The nanobody covers a surface of the target, a DUF5659 domain-containing protein from Hymenobacter sp. PAMC 26628, made of β-strands and their connecting loops. Leucines, a methionine and aromatic rings form hydrophobic patches there, among many acidic side chains.

Target sequence: MGFTQSATALEAATIFSSFNINNILVQYTDDDSVMFEFLQAGTYFLLEVFGDGDIAYLRRQGREEPVAYDIRREDLYTTIESMYAAIVGSNVQQ

Starting nanobody: QVQLQESGGGLVQAGGSLRLSCAAAGRDSRILSMGWFRQAPGKEREFVGTMRMFTGRTYYADSVKGRFIISRDNAKNTVYLQMNSLKPEDTAVYYCAAKAFVSGTRSFEEYWGQGTQVTVSS

Folding the sequences together gives this model.
Amino acid sequence: MGFTQSATALEAATIFSSFNINNILVQYTDDDSVMFEFLQAGTYFLLEVFGDGDIAYLRRQGREEPVAYDIRREDLYTTIESMYAAIVGSNVQQ
Amino acid sequence: QVQLQESGGGLVQAGGSLRLSCAAAGRDSRILSMGWFRQAPGKEREFVGTMRMFTGRTYYADSVKGRFIISRDNAKNTVYLQMNSLKPEDTAVYYCAAKAFVSGTRSFEEYWGQGTQVTVSS
Repeated sequence: MGFTQSATALEAATIFSSFNINNILVQYTDDDSVMFEFLQAGTYFLLEVFGDGDIAYLRRQGREEPVAYDIRREDLYTTIESMYAAIVGSNVQQ
Repeated sequence: QVQLQESGGGLVQAGGSLRLSCAAAGRDSRILSMGWFRQAPGKEREFVGTMRMFTGRTYYADSVKGRFIISRDNAKNTVYLQMNSLKPEDTAVYYCAAKAFVSGTRSFEEYWGQGTQVTVSS
């Protein structure tokens, strides 16, 4: 299957690596997206980067209703940073 | 645990239109996205388009952009594929697919329908 990874997906992977987040699973899907999944401290996280560069974020704590919304590319770093902060249980504000 | 039922396929002349439907059923599930794939004889299955069900945003393959429109019935887990300006190369079996959380899972799973035939004659 030949397809072109978006620059946004590569940027996301780089940011995830910088935070040393455990259990990251990267999947390329048939619907032309790259999914970054991980489960940490009972919370499931999903960042999905589509072929046009659109970004969807989803978080699910335990079996509760998921929280999901679109994010802008310029918010990618701060979004991943907030995922990391939430994972470590830190009350370091931001 | 999610069951998908496609309908609406058939034979249509080039330049015509068809509307496909996909209804999702299943207990204790939350559907993240629903979309469409197609497979022509002797070819690999290809992506057509998808809708993120939490926001309604859509995304399409370049080959159908501007001609195909995905919509939904907000009161039901049902999506539609409106196919306009059909061409013979759109001839394929069209499959509905869904990404969903179901009871007892920690991440999403993918579910597929049985497919519906669309044939576009010149």

Residues are numbered sequentially along each chain, not by an antibody scheme. The binder's CDR2 starts near the target's Phe50, Asp54 and Asp70, its CDR3 covers Met35, Leu39, Tyr44 and Leu58, and its framework meets Asp30 and Asp31. All structures here are predicted, and every verdict on binding is computed from them rather than measured.

## Round 1: Position 32

Leu32Tyr, in the binder's CDR1, is predicted to boost binding greatly. The leucine only grazes the target's Leu58, whereas the tyrosine lies against Leu46 and Leu58 and hydrogen-bonds to Glu48. A ring tipped with a hydroxyl seems to suit this mixed patch, even though binder Lys99 loses its salt bridge to target Glu48. The mutation is kept.

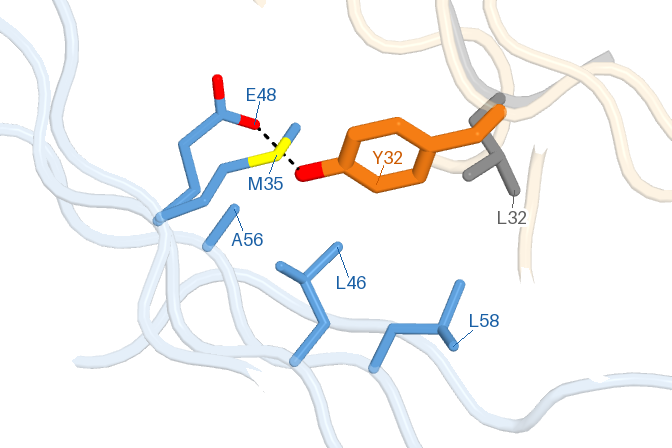
Leu32Tyr near target Leu46, Glu48 and Leu58, with the old side chain gray, the new one orange and target residues blue. Dashes in these pictures mark polar contacts in a single prediction; some don't hold up in repeat predictions, and the text doesn't count them.

## Round 2: Positions 50, 99 and 106

With Thr50Asn, Lys99Asn and Arg106Thr, predicted affinity falls sharply. Asn99 gives up the lysine's salt bridge to target Asp31 and its contact with Met35, and Asn50 hardly reaches Asp31. Thr106 touches more of the target, but the binder shifts and its Arg52 trades target Asp54 and Asp70 for Asp31 and Ser33. Removing positive charge over an acidic surface may contribute, though no single mutation can be blamed.

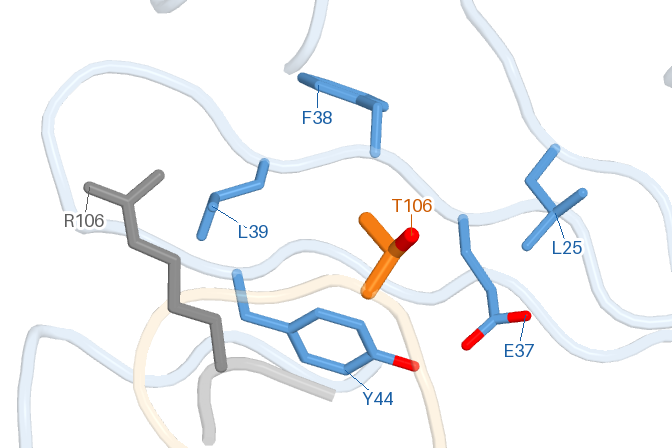
Arg106Thr near target Phe38, Leu39 and Tyr44, with the old binder superimposed on the new pose.

## Round 3: Positions 59, 104 and 106

Tyr59Phe, Gly104Pro and Arg106Ile together score far below the best design so far. Without its hydroxyl, binder residue 59 loses the hydrogen bond to target Asp32, and it also leaves Gly51 and Asp52. Salt bridges from binder Arg52 to target Asp54 and binder Lys99 to target Asp31 disappear. New contacts, including a backbone hydrogen bond between Pro104 and target Arg63, apparently cannot compensate.

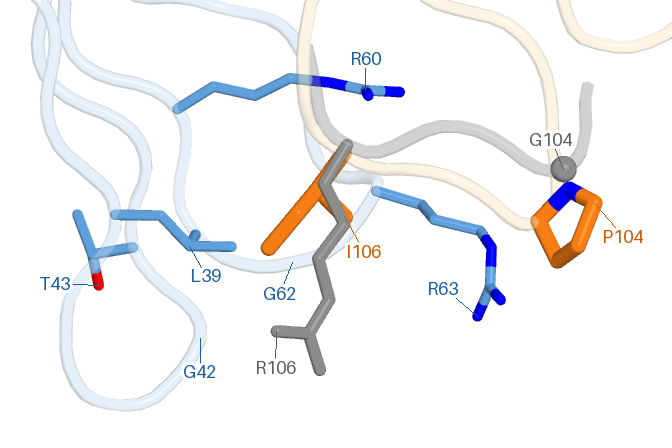
Arg106Ile and Gly104Pro near target Leu39, Gly42, Gly62 and Arg63.

## Round 4: Positions 52 and 99

The pairing of Arg52Phe and Lys99Trp is computed to be highly unfavorable. The arginine had formed salt bridges with target Asp54 and Asp70, and the lysine with Asp31. Uncharged rings cannot do this, which is a plausible cause, but the variant cannot be placed reliably enough to read its contacts.

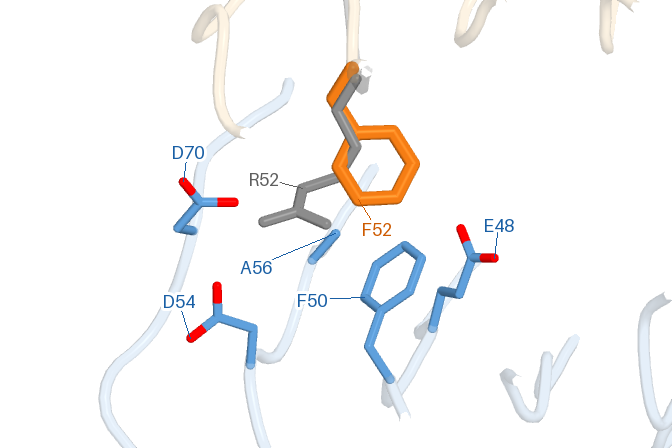
Arg52Phe near target Phe50, Asp54 and Asp70, with the variant superimposed on the earlier pose.

## Round 5: Positions 59, 105 and 106

A design with Tyr59Trp, Thr105Asp and Arg106Asn comes out far behind in the prediction. Trp59 stays against target Gly51 and Asp52 but hydrogen-bonds to the backbone of Asp31 instead of to Asp32. Asp105 loses the threonine's backbone hydrogen bond to target Arg60, and Asn106 only brushes target Leu39 and Tyr44. The binder also becomes more negative, which probably suits this surface poorly.

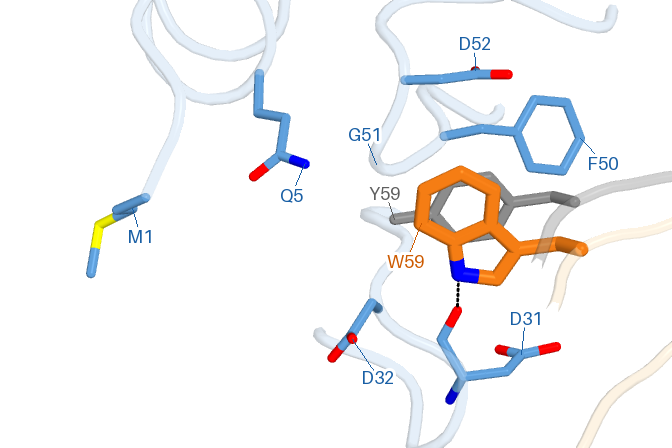
Tyr59Trp near target Asp31, Asp32, Gly51 and Asp52.

## Round 6: Positions 106 and 110

With Arg106Pro and Glu110Tyr, predicted affinity rises. Proline preserves the contact with target Leu39 and may stiffen CDR3. Tyr110 scarcely meets target Met35, but it replaces a negative charge that sat close to target Asp30. Either effect could explain the gain, and both mutations are carried forward.

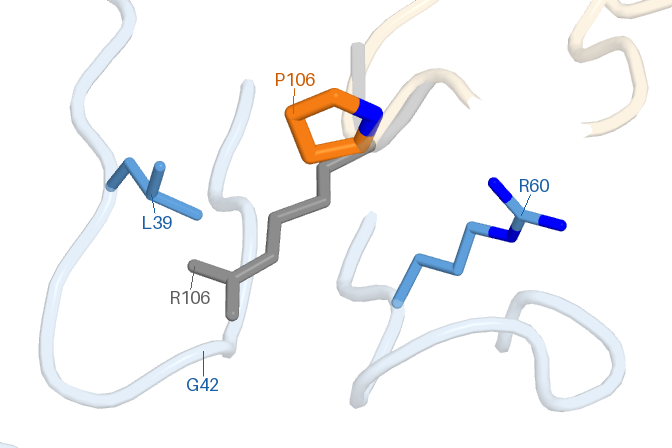
Arg106Pro near target Leu39, Gly42 and Arg60.

## Round 7: Position 52

Arg52Tyr alone is predicted to diminish binding severely. As with phenylalanine here, no dependable pose emerges. The arginine rests on target Phe50 while pairing with Asp54 and Asp70, so the likely lesson is that an aromatic ring cannot stand in for its charge.

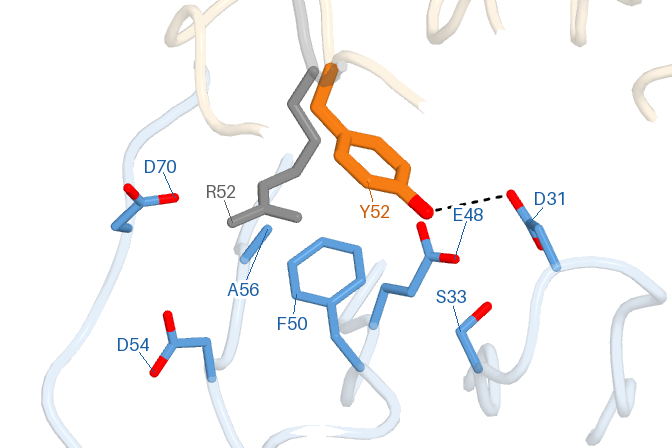
Arg52Tyr near target Phe50, Asp54 and Asp70.

## Round 8: Position 107

Ser107Phe leaves predicted affinity about unchanged. The ring lies against target Tyr44, as the serine did. Binder Arg45 gains a salt bridge to target Asp30 while binder Phe101 loses contact with target Arg60 and Pro66, perhaps an even trade. The best design so far stands.

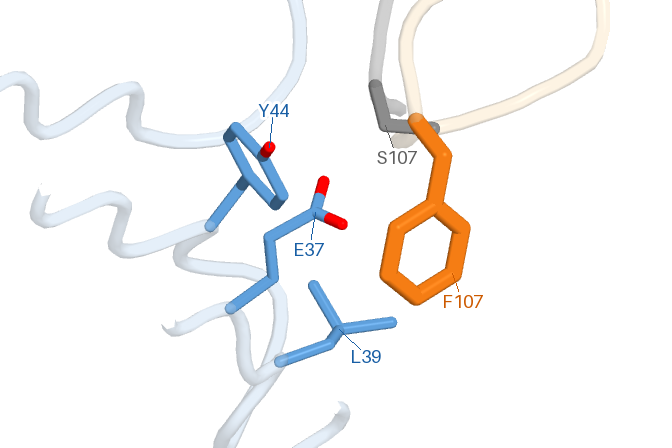
Ser107Phe near target Glu37, Leu39 and Tyr44.

## Round 9: Positions 28, 107 and 108

Asp28Asn, Ser107Phe and Phe108Leu together come out ahead in the prediction. Phe107 now spreads across target Glu37, Leu39 and Tyr44, while Leu108 gives up target Met35 and only skims Tyr44 and Leu46. Binder Arg45 and Lys99 gain salt bridges to target Asp30 and Glu48, respectively.

Since Ser107Phe alone made little difference, a smaller neighbor may be letting the ring settle. Asn28 makes no lasting contact, but removing a negative charge could also help. All three mutations are kept.

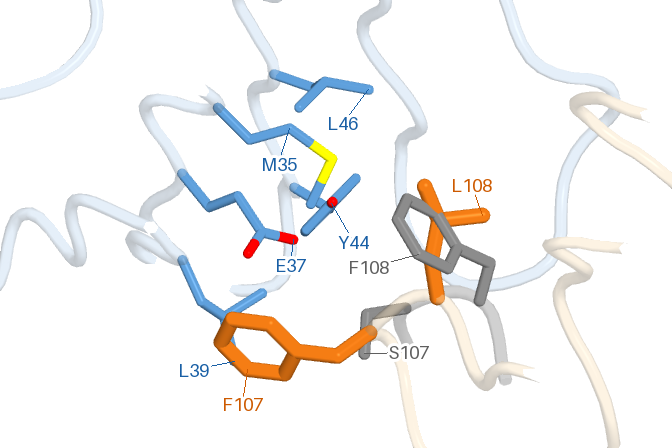
Ser107Phe and Phe108Leu near target Met35, Glu37, Leu39, Tyr44 and Leu46.

## Round 10: Position 30

Arg30Val scores about level with the best design so far and is not adopted. A salt bridge to target Glu65 gives way to nonpolar contact with Pro66, suggesting that either serves comparably here.

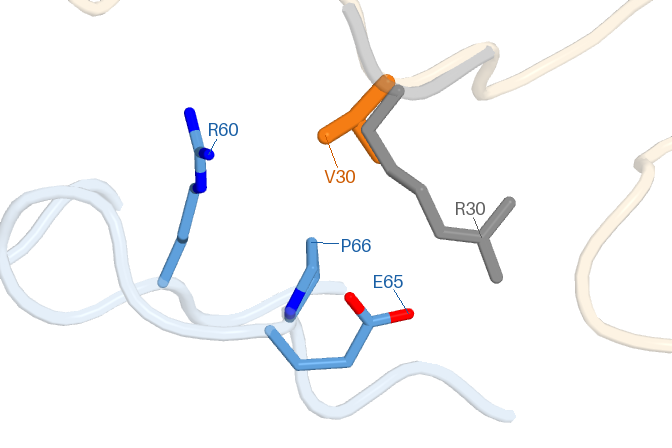
Arg30Val near target Arg60, Glu65 and Pro66.

## Round 11: Position 108

Leu108Tyr is computed to be strongly unfavorable. The tyrosine reaches target Met35, and binder Thr55 gains contacts with target Tyr69 and Asp70. However, binder Phe107 leaves target Glu37, and binder Arg45 loses target Asp30. A large ring at 108 may keep other side chains from their best positions, consistent with the narrower reach of Phe107 beside Phe108.

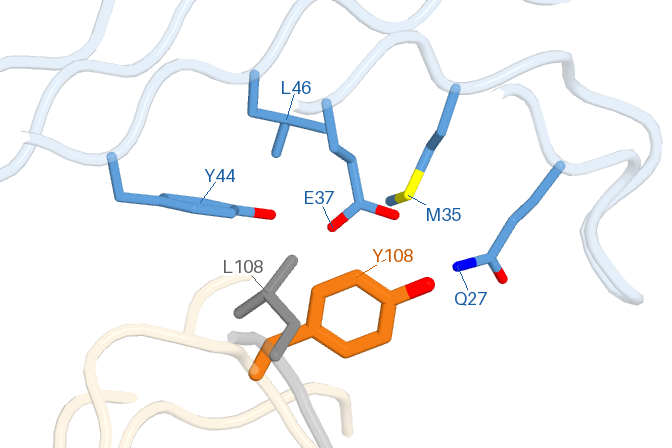
Leu108Tyr near target Met35, Glu37, Tyr44 and Leu46.

## Round 12: Positions 101, 104 and 110

With Phe101Tyr, Gly104Asn and Tyr110Phe, predicted affinity falls. Tyr101 touches target Arg60 and Pro66 but leaves Tyr44 and Leu58. Asn104 holds no contact, while Phe110 settles against target Met35. Lost hydrophobic packing at 101 is a possible cause, though the mutations are not tested separately.

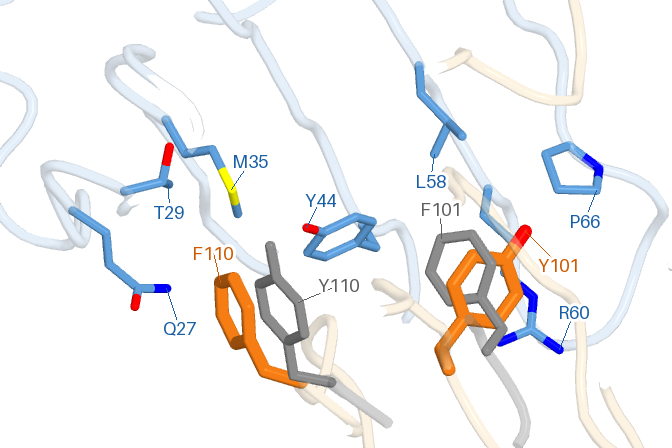
Phe101Tyr and Tyr110Phe near target Met35, Tyr44, Leu58, Arg60 and Pro66.

## Round 13: Positions 59, 101 and 106

The combination of Tyr59Glu, Phe101Tyr and Pro106Tyr scores below the best design so far. Glu59 loses the hydrogen bonds to target Asp32 and Gly51 and puts negative charge beside Asp52 and Asp54, while binder Arg52 loses its bridge to target Asp54. Tyr101 and Tyr106 retain the earlier packing and add hydrogen bonds, so the glutamate is the likeliest cause.

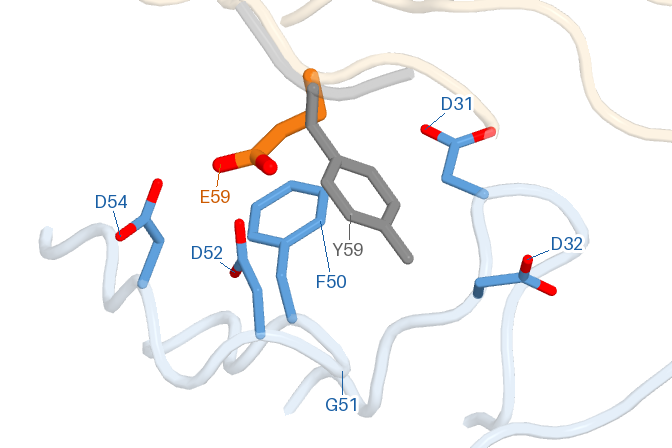
Tyr59Glu near target Asp32, Phe50, Asp52 and Asp54.

## Round 14: Position 105

Thr105Ser is computed to be neutral and is not kept. In the best design so far, Thr105 no longer makes lasting contact with the target, and serine makes none either.

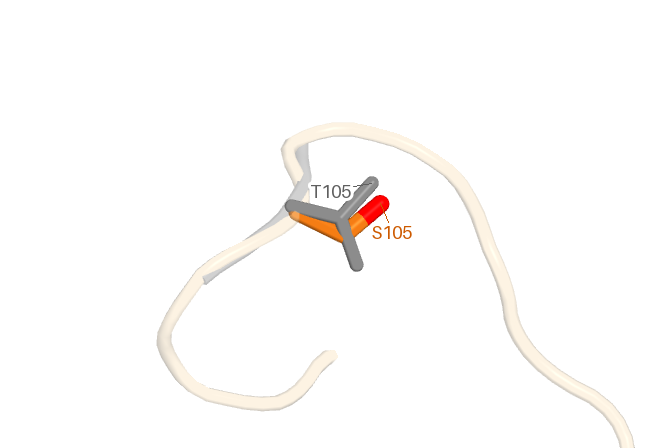
Thr105Ser, with no target residue near enough to draw.

## Round 15: Position 110

Tyr110Thr comes out about even in the prediction, so tyrosine stays. Neither side chain engages the target consistently, and binder Lys99 loses its bridge to target Glu48 at no evident cost. Any earlier benefit at 110 therefore probably came from removing the glutamate.

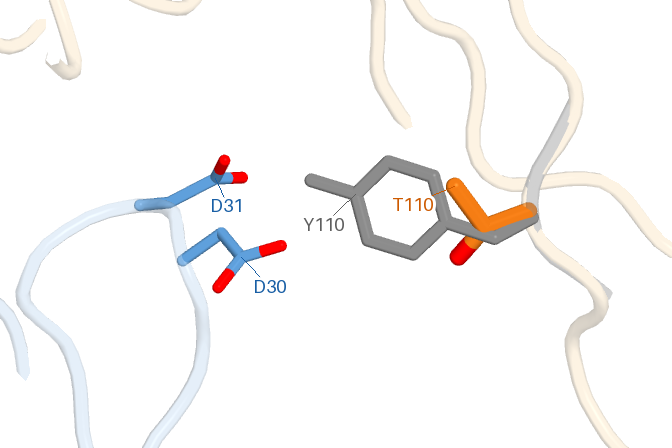
Tyr110Thr near target Asp30 and Asp31.

## Round 16: Positions 55 and 103

With Thr55Ser and Ser103Pro, predicted affinity holds steady, and neither is adopted. Ser55 turns a glancing contact with target Asp70 into a hydrogen bond, while Pro103 loses a faint contact with target Arg63. Binder Phe54 changes partners, and binder Lys99 and Phe107 lose target Met35 and Leu39, respectively, so gains and losses may cancel.

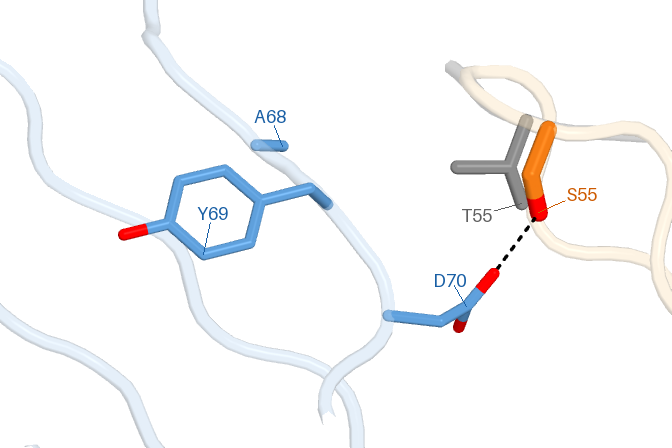
Thr55Ser near target Ala68, Tyr69 and Asp70.

## What this target wants

The best design overall comes from round 9 and scores far above the start. It carries Asp28Asn, Leu32Tyr, Arg106Pro, Ser107Phe, Phe108Leu and Glu110Tyr, and its interface is predicted with confidence.

Final nanobody: QVQLQESGGGLVQAGGSLRLSCAAAGRNSRIYSMGWFRQAPGKEREFVGTMRMFTGRTYYADSVKGRFIISRDNAKNTVYLQMNSLKPEDTAVYYCAAKAFVSGTPFLEYYWGQGTQVTVSS

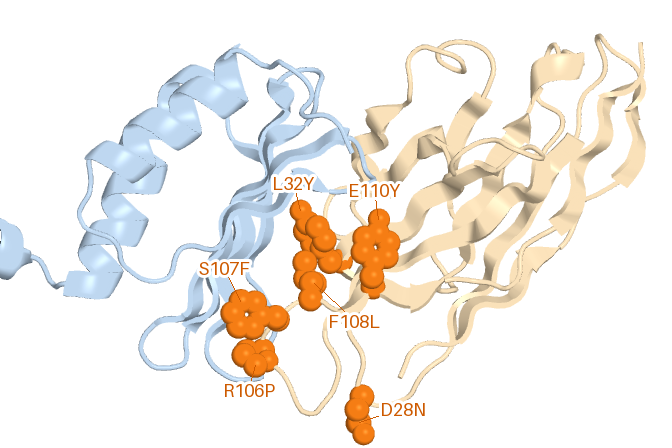
The final complex, with the target pale blue, the binder pale orange and side chains that differ from the start as orange spheres.

The predictions favor positive charges facing the target's acids. Binder Arg52, paired with target Asp54 and Asp70, has the clearest support, and binder Arg45, Arg57 and Lys99 also form salt bridges. Tyrosine is favored where both ring and hydroxyl find partners: at binder 32, over target Leu46, Leu58 and Glu48, and probably at binder 59, by target Asp32 and Phe50. Nonpolar Phe101, Pro106 and Phe107 in CDR3 cover the target's Leu39, Tyr44 and Leu58, with leucine preferred to tyrosine at neighboring binder position 108.

Binder positions 30, 55, 103, 105 and 110 tolerate some change. The predictions argue against an aromatic ring at 52 and, less directly, against replacing Tyr59 or Lys99 or placing acidic side chains near the target's aspartates.